A lone aspartate, set in a loop, was the only acidic residue in the binding site on this bacterial hemerythrin-like domain-containing protein. Much of the remaining surface consisted of methionines, prolines, valines and leucines.

Target sequence: MKATEILMQEHRLIEQVLDCLEEAACRLDDGEEIEAEFFIDAAEFVAGFADGSHHRKEEDILFVAMTAKDMPADSGPVAVMLHEHEEGRRLTAAFRSAAEQMKTGDTSAAMDVIQNVLDYVNLLREHIIKEDNVLFPMADQLVTGDDMRVVSRKFEQALAEDEASGEIKRYQELALKLSTALSVVT

Starting minibinder, 89 residues: SEEERERRKRRQERLYRLMLEIMEDLYEKREEKKREYEELIEELKKRGNEEARREIPRFERAVRRLEQQMKALSEWAEIIKEMLREVRQ

Every statement about binding here rests on a prediction of the interface, with structures and outcomes alike computed rather than measured.

The binder met the target with two helices. On helix 1, R11 formed a salt bridge with that aspartate, target D70, while L15, Y16, M19, I22, M23 and L26 covered the target's D70 to P72 loop and its helical surface from V134 to L142. On helix 2, W76 nestled among target P77, V80, M81, K130, V134 and L135. Each round made one substitution in the best design so far, called the reference.

The first round, Q69E in binder helix 2, was predicted to impair binding severely. The glutamine had rested against target N133, and the variant could not be placed on the target with confidence. Glutamate has nearly the same shape, so the likely cost was a negative charge held against a neutral partner.

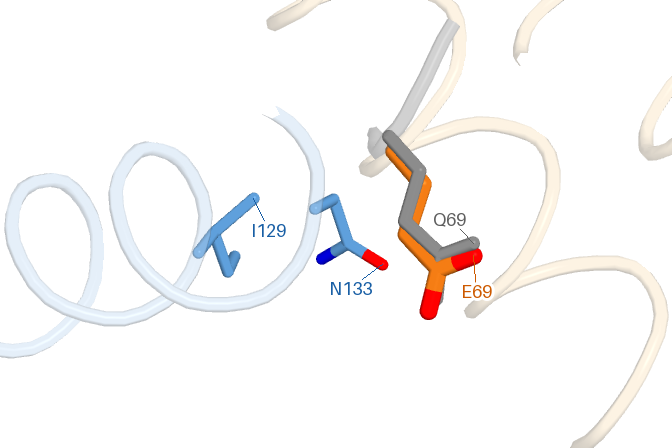
Q69E is shown with target I129 and N133, with the old side chain in gray, the new one in orange and target residues in blue. The close-ups each come from a single predicted structure, whose polar contacts are dashed; only those that persist from model to model count as bonds in the text.

I79W, further along helix 2, gave a poorer predicted binder. The isoleucine had only grazed target G76 and V80, and the tryptophan found no lasting contact at all. Binder Q68 also lost target I129, and binder M83 lost target P72, suggesting that the rigid ring disturbed the seating of the helix.

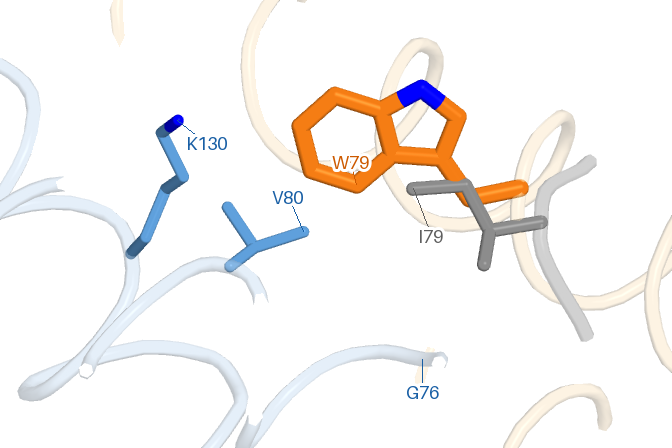
I79W is shown with target G76, V80 and K130.

On helix 1, L15W was predicted to weaken binding greatly. Leucine had fitted against target D70, M71 and L142, where the loop meets a helix. No reliable arrangement of the complex emerged with tryptophan, perhaps because this junction had too little room for it.

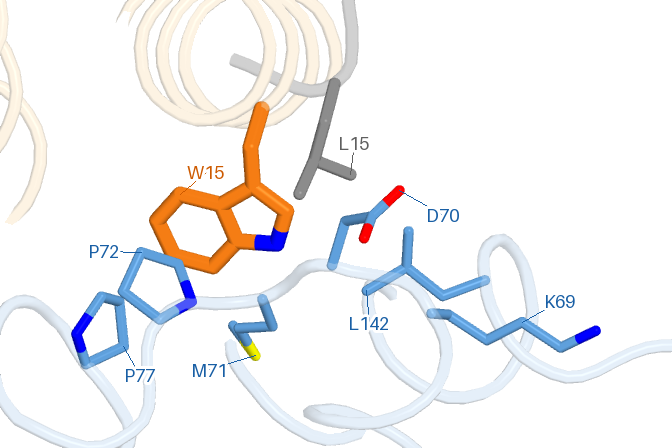
L15W appears among target K69, D70, M71, P72, P77 and L142.

Next door, Y16R was predicted to be very harmful. The tyrosine had lain against target P72, whereas the arginine variant had no dependable binding geometry. Aromatic rings stack well on proline, and a flexible, charged side chain was probably a poor replacement.

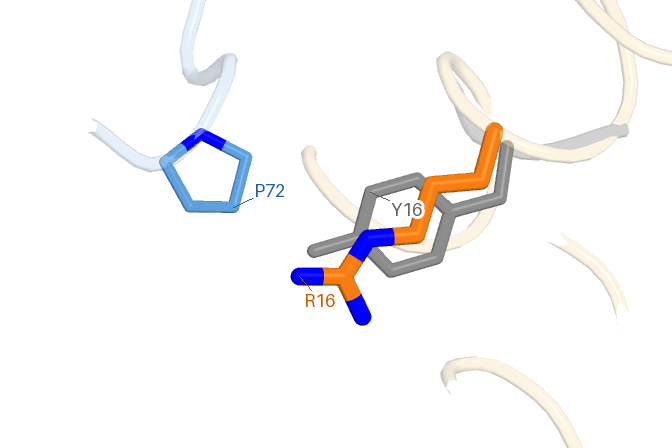
Y16R is shown beside target P72, with the variant laid onto the earlier design's pose.

I22A, also in helix 1, produced a far poorer predicted binder. Isoleucine had reached target M138 and Q141, and with alanine the binder's placement became uncertain. A methyl group presumably left too little nonpolar bulk here. The starting design was still the reference.

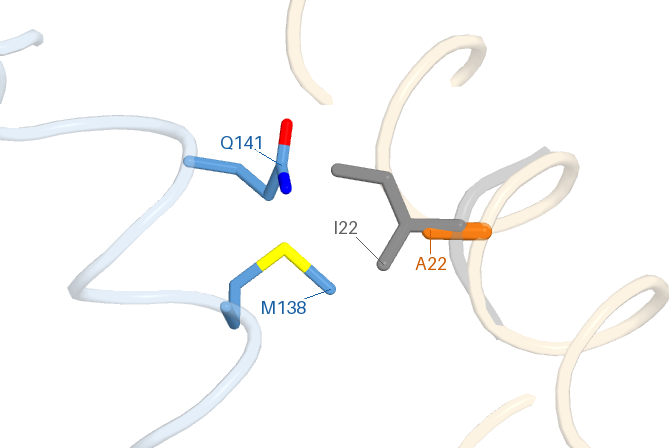
I22A is shown with target M138 and Q141, with the variant overlaid on the earlier design's pose.

A72V, in helix 2, was predicted to improve binding. Alanine had only skimmed target I129, K130 and V134, while valine settled against K130. Lysine offers a hydrocarbon stretch below its charged tip, and a slightly larger nonpolar neighbour plausibly filled a gap beside it. Although binder I22 lost its contact with target M138, V72 was carried forward in the new reference.

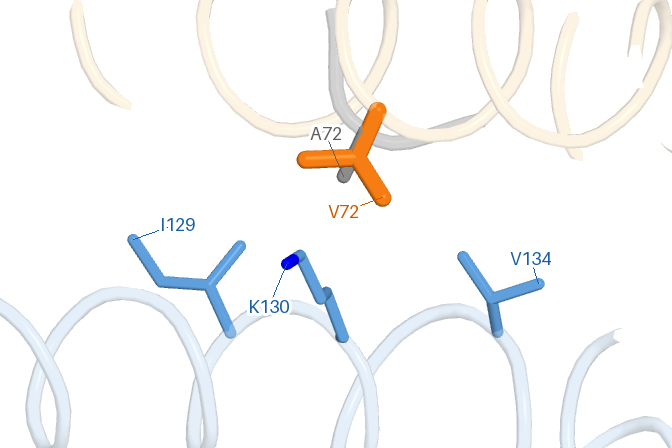
A72V is drawn with target I129, K130 and V134.

The following round, I80M in helix 2, was predicted to weaken binding sharply. Both side chains touched target P77, but binder M19, which also reached P77 in the reference, no longer did so. The longer methionine may have displaced its neighbour, though that hardly accounts for the size of the effect.

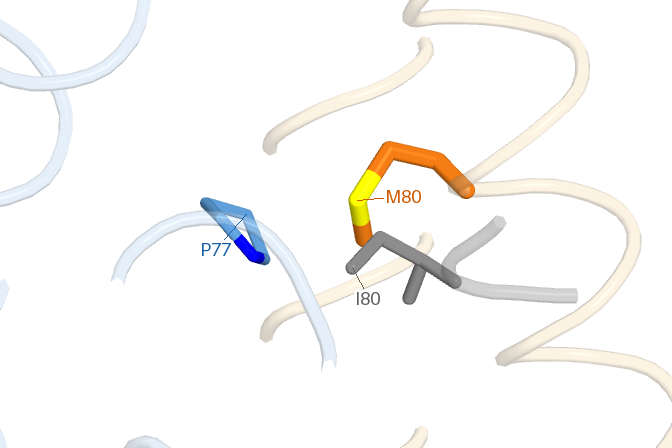
I80M is shown beside target P77.

Q12R, in helix 1, was predicted to be helpful. Glutamine had lightly brushed target D70, and arginine brushed both D70 and P72. Such faint contacts explain little, but another positive charge near the aspartate could have been favorable. R12 joined V72 in the reference.

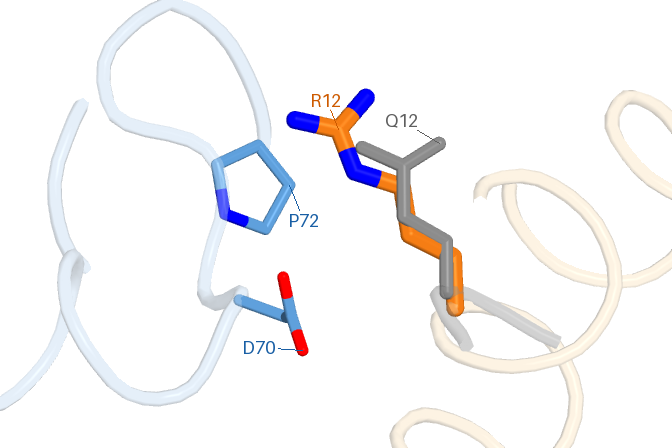
Q12R appears with target D70 and P72.

With L26I, in helix 1, the design became a much poorer predicted binder. Leucine had leaned on target P137, whereas isoleucine met N133 instead. Elsewhere, binder Q69 gained target I129 and binder L15 lost target M71. Isoleucine has the same volume as leucine but branches closer to the backbone, so shape seems to have mattered more than hydrophobicity alone.

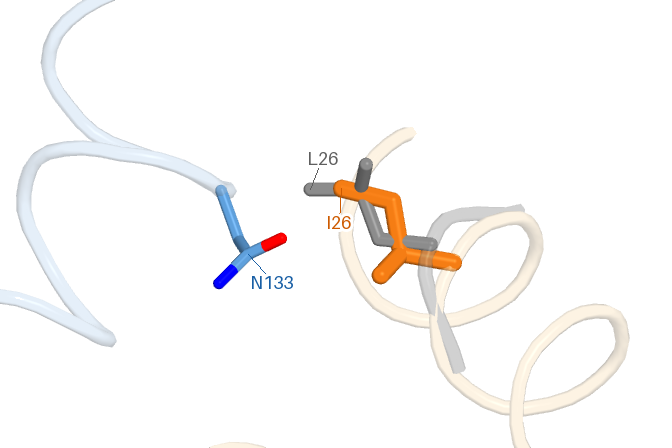
L26I is shown with target N133, with the old binder laid onto the new pose.

M83F, late in helix 2, was predicted to impair binding heavily. Methionine had touched target P72 and G76, while phenylalanine lay against G76, P77 and V80. Helix 1 changed partners too: binder L15 and L18 gained target M138, and binder Y16 gained target P77. However, binder L15 lost target D70 and M71, and binder M19 also lost M71. The ring apparently drew the binder away from the D70 to P72 loop, and the new contacts did not compensate.

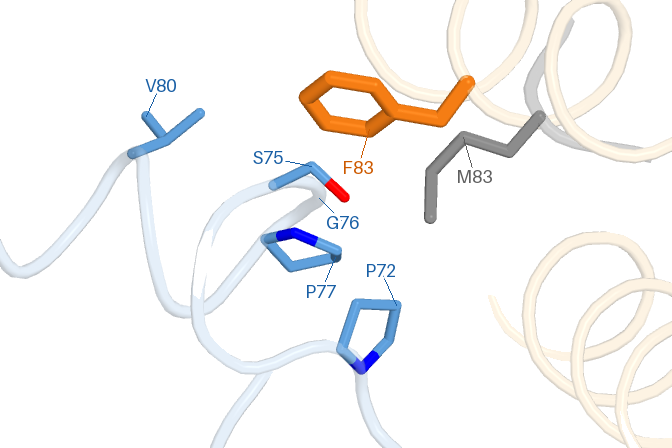
M83F is drawn among target P72, S75, G76, P77 and V80.

I79M, in helix 2, was predicted to strengthen binding. The reference's isoleucine scarcely reached target G76, but methionine lay across G76, P77 and V80, and binder L18 gained target L142. An unbranched, flexible chain could probably follow this surface in a way that neither the shorter isoleucine nor the bulky tryptophan tried earlier could. The reference now carried R12, V72 and M79.

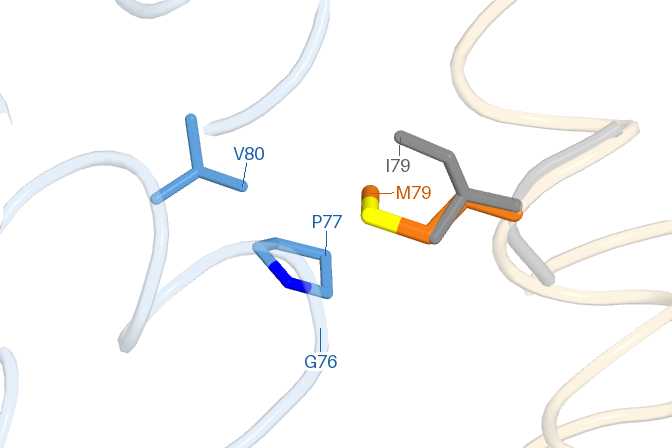
I79M is shown with target G76, P77 and V80.

M23L, in helix 1, was predicted to be harmless but brought no gain. Leucine kept the methionine's contact with target M138 and gave up V134, while binder W76 lost target V80. Either nonpolar side chain seemed adequate beside M138, and the reference kept M23.

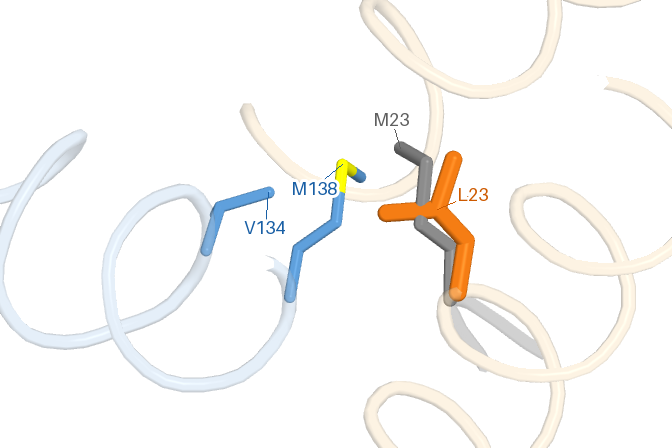
M23L appears with target V134 and M138.

At the adjacent binder position, I22L left predicted binding about the same. The side chain traded target Q141 for P137 and M138. Binder M19 gained target Q141 but lost M71 and P77, binder I80 gained target M138, and binder L18 lost target L142. These exchanges apparently balanced out. Set beside the alanine result, this suggested that the position needed nonpolar bulk but allowed some freedom of shape. I22 was retained.

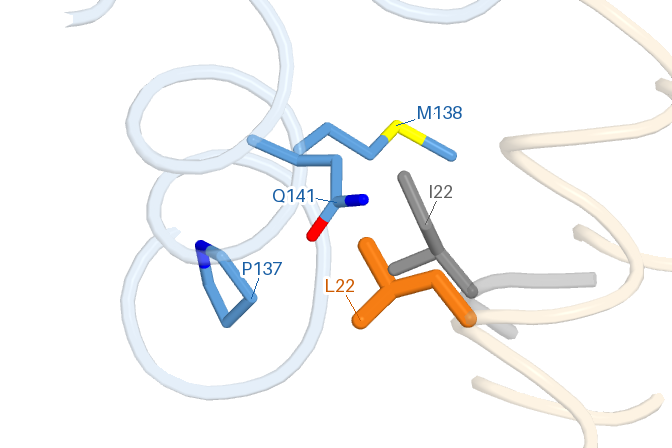
I22L is drawn with target P137, M138 and Q141.

E4P, near the start of helix 1, was predicted to be neutral. Neither glutamate nor proline made a persistent contact with the target. Proline usually disrupts a helix but is often tolerated in the first turn, which may be why it mattered so little. The substitution was not kept.

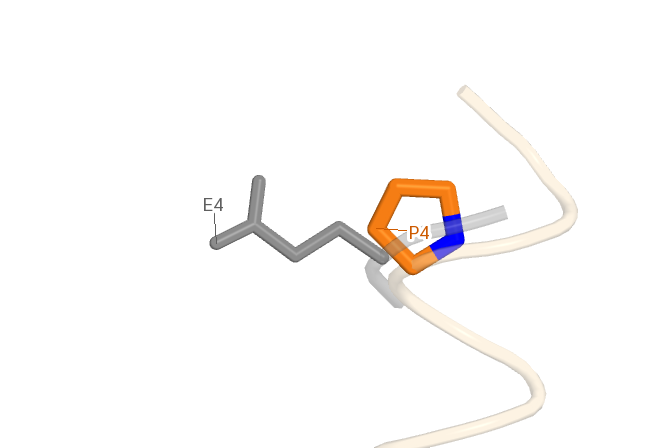
E4P is shown with no target residue close enough to be drawn.

M19I, in helix 1, was predicted to be strongly harmful. Methionine had spanned target M71, P77 and M138, and isoleucine reached only M71 and M138. Binder R11, R12 and L18 also lost their close fit against target D70, P72 and L142, respectively. The length of methionine probably let it tie together parts of the site that a shorter, branched residue could not.

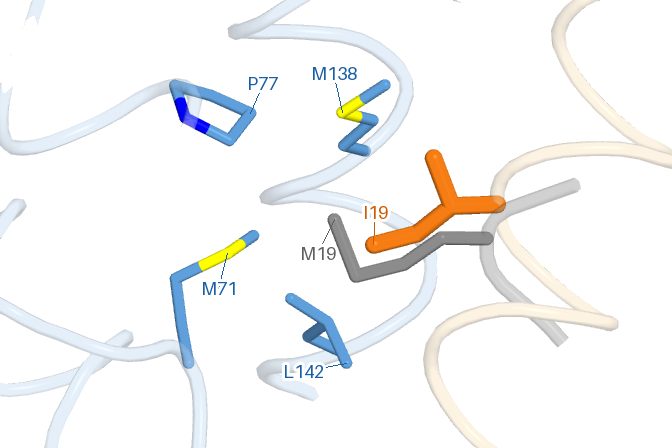
M19I appears among target M71, P77, M138 and L142.

One helical turn earlier, L15M made a poorer predicted binder. Methionine touched the same target residues as leucine, D70, M71 and L142, but binder R11 no longer pressed against D70 and binder L18 lost L142. Together with the larger penalty for tryptophan, this suggested that compact leucine suited the junction and left its neighbours well placed.

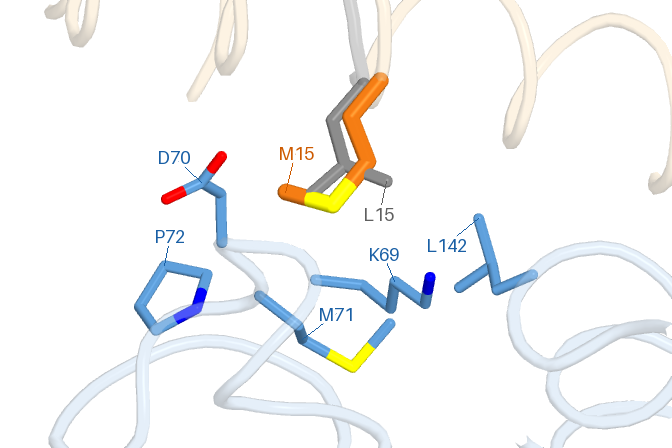
L15M is shown with target K69, D70, M71, P72 and L142.

L26I, repeated in the reference that now included M79, was again predicted to weaken binding greatly. This time isoleucine kept the leucine's contact with target P137, while binder L18 lost target L142 and binder M83 lost target P72. The local contacts did not explain the penalty. In both rounds distant contacts slipped, so branching near the backbone may have altered how the whole binder sat.

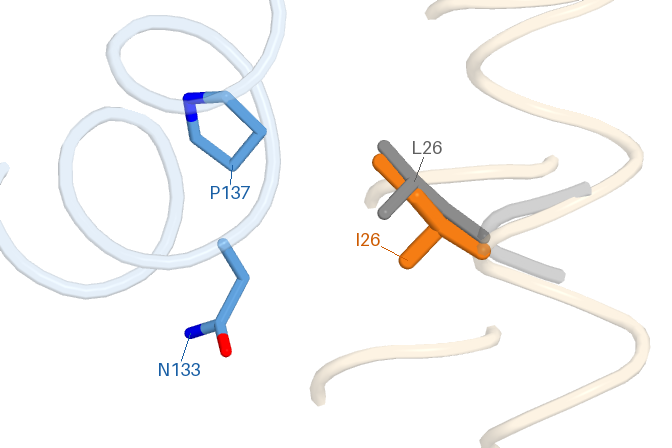
L26I is drawn with target N133 and P137.

The best design overall combined Q12R, A72V and I79M. It was a far better predicted binder than the starting design, and its interface was modelled with confidence.

Final sequence: SEEERERRKRRRERLYRLMLEIMEDLYEKREEKKREYEELIEELKKRGNEEARREIPRFERAVRRLEQQMKVLSEWAEMIKEMLREVRQ

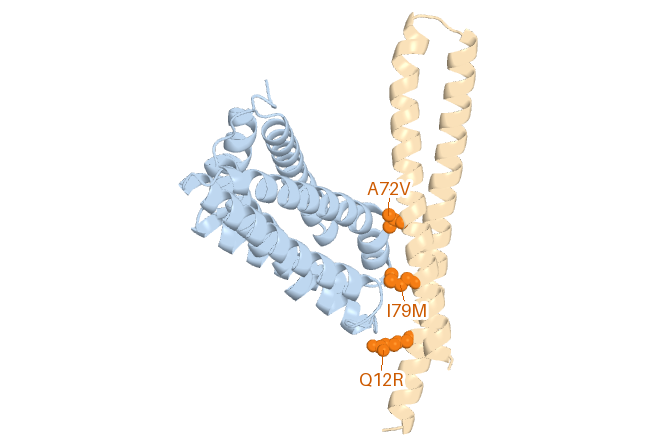
The whole final complex is shown with the target in pale blue, the binder in pale orange and the side chains that differ from the start as orange spheres.

On binder helix 1, the predictions favored a closely fitted nonpolar stripe with positive charge beside target D70. In the final model, R11 formed a salt bridge with that aspartate and R12 hydrogen-bonded to its backbone. The stripe did best with leucine at 15 and 26, tyrosine at 16 against target P72, and a long methionine at 19. Positions 22 and 23 also accepted leucine.

On binder helix 2, the predictions favored a modestly sized valine at 72 against target K130, isoleucine at 80, and flexible methionines at 79 and 83 near target G76. Binder W76 lay at the heart of the modelled interface, with L73 on target V134 and R30 of helix 1 hydrogen-bonded to target N133, although none of these was varied. The changes to avoid were large rings at binder positions 15, 79 and 83, methionine at 15 or 80, isoleucine at 19 or 26, alanine at 22, arginine at 16 and glutamate at 69. Overall, the predictions favored extending side chains that only just reached the target while preserving the binder's hold on the D70 to P72 loop.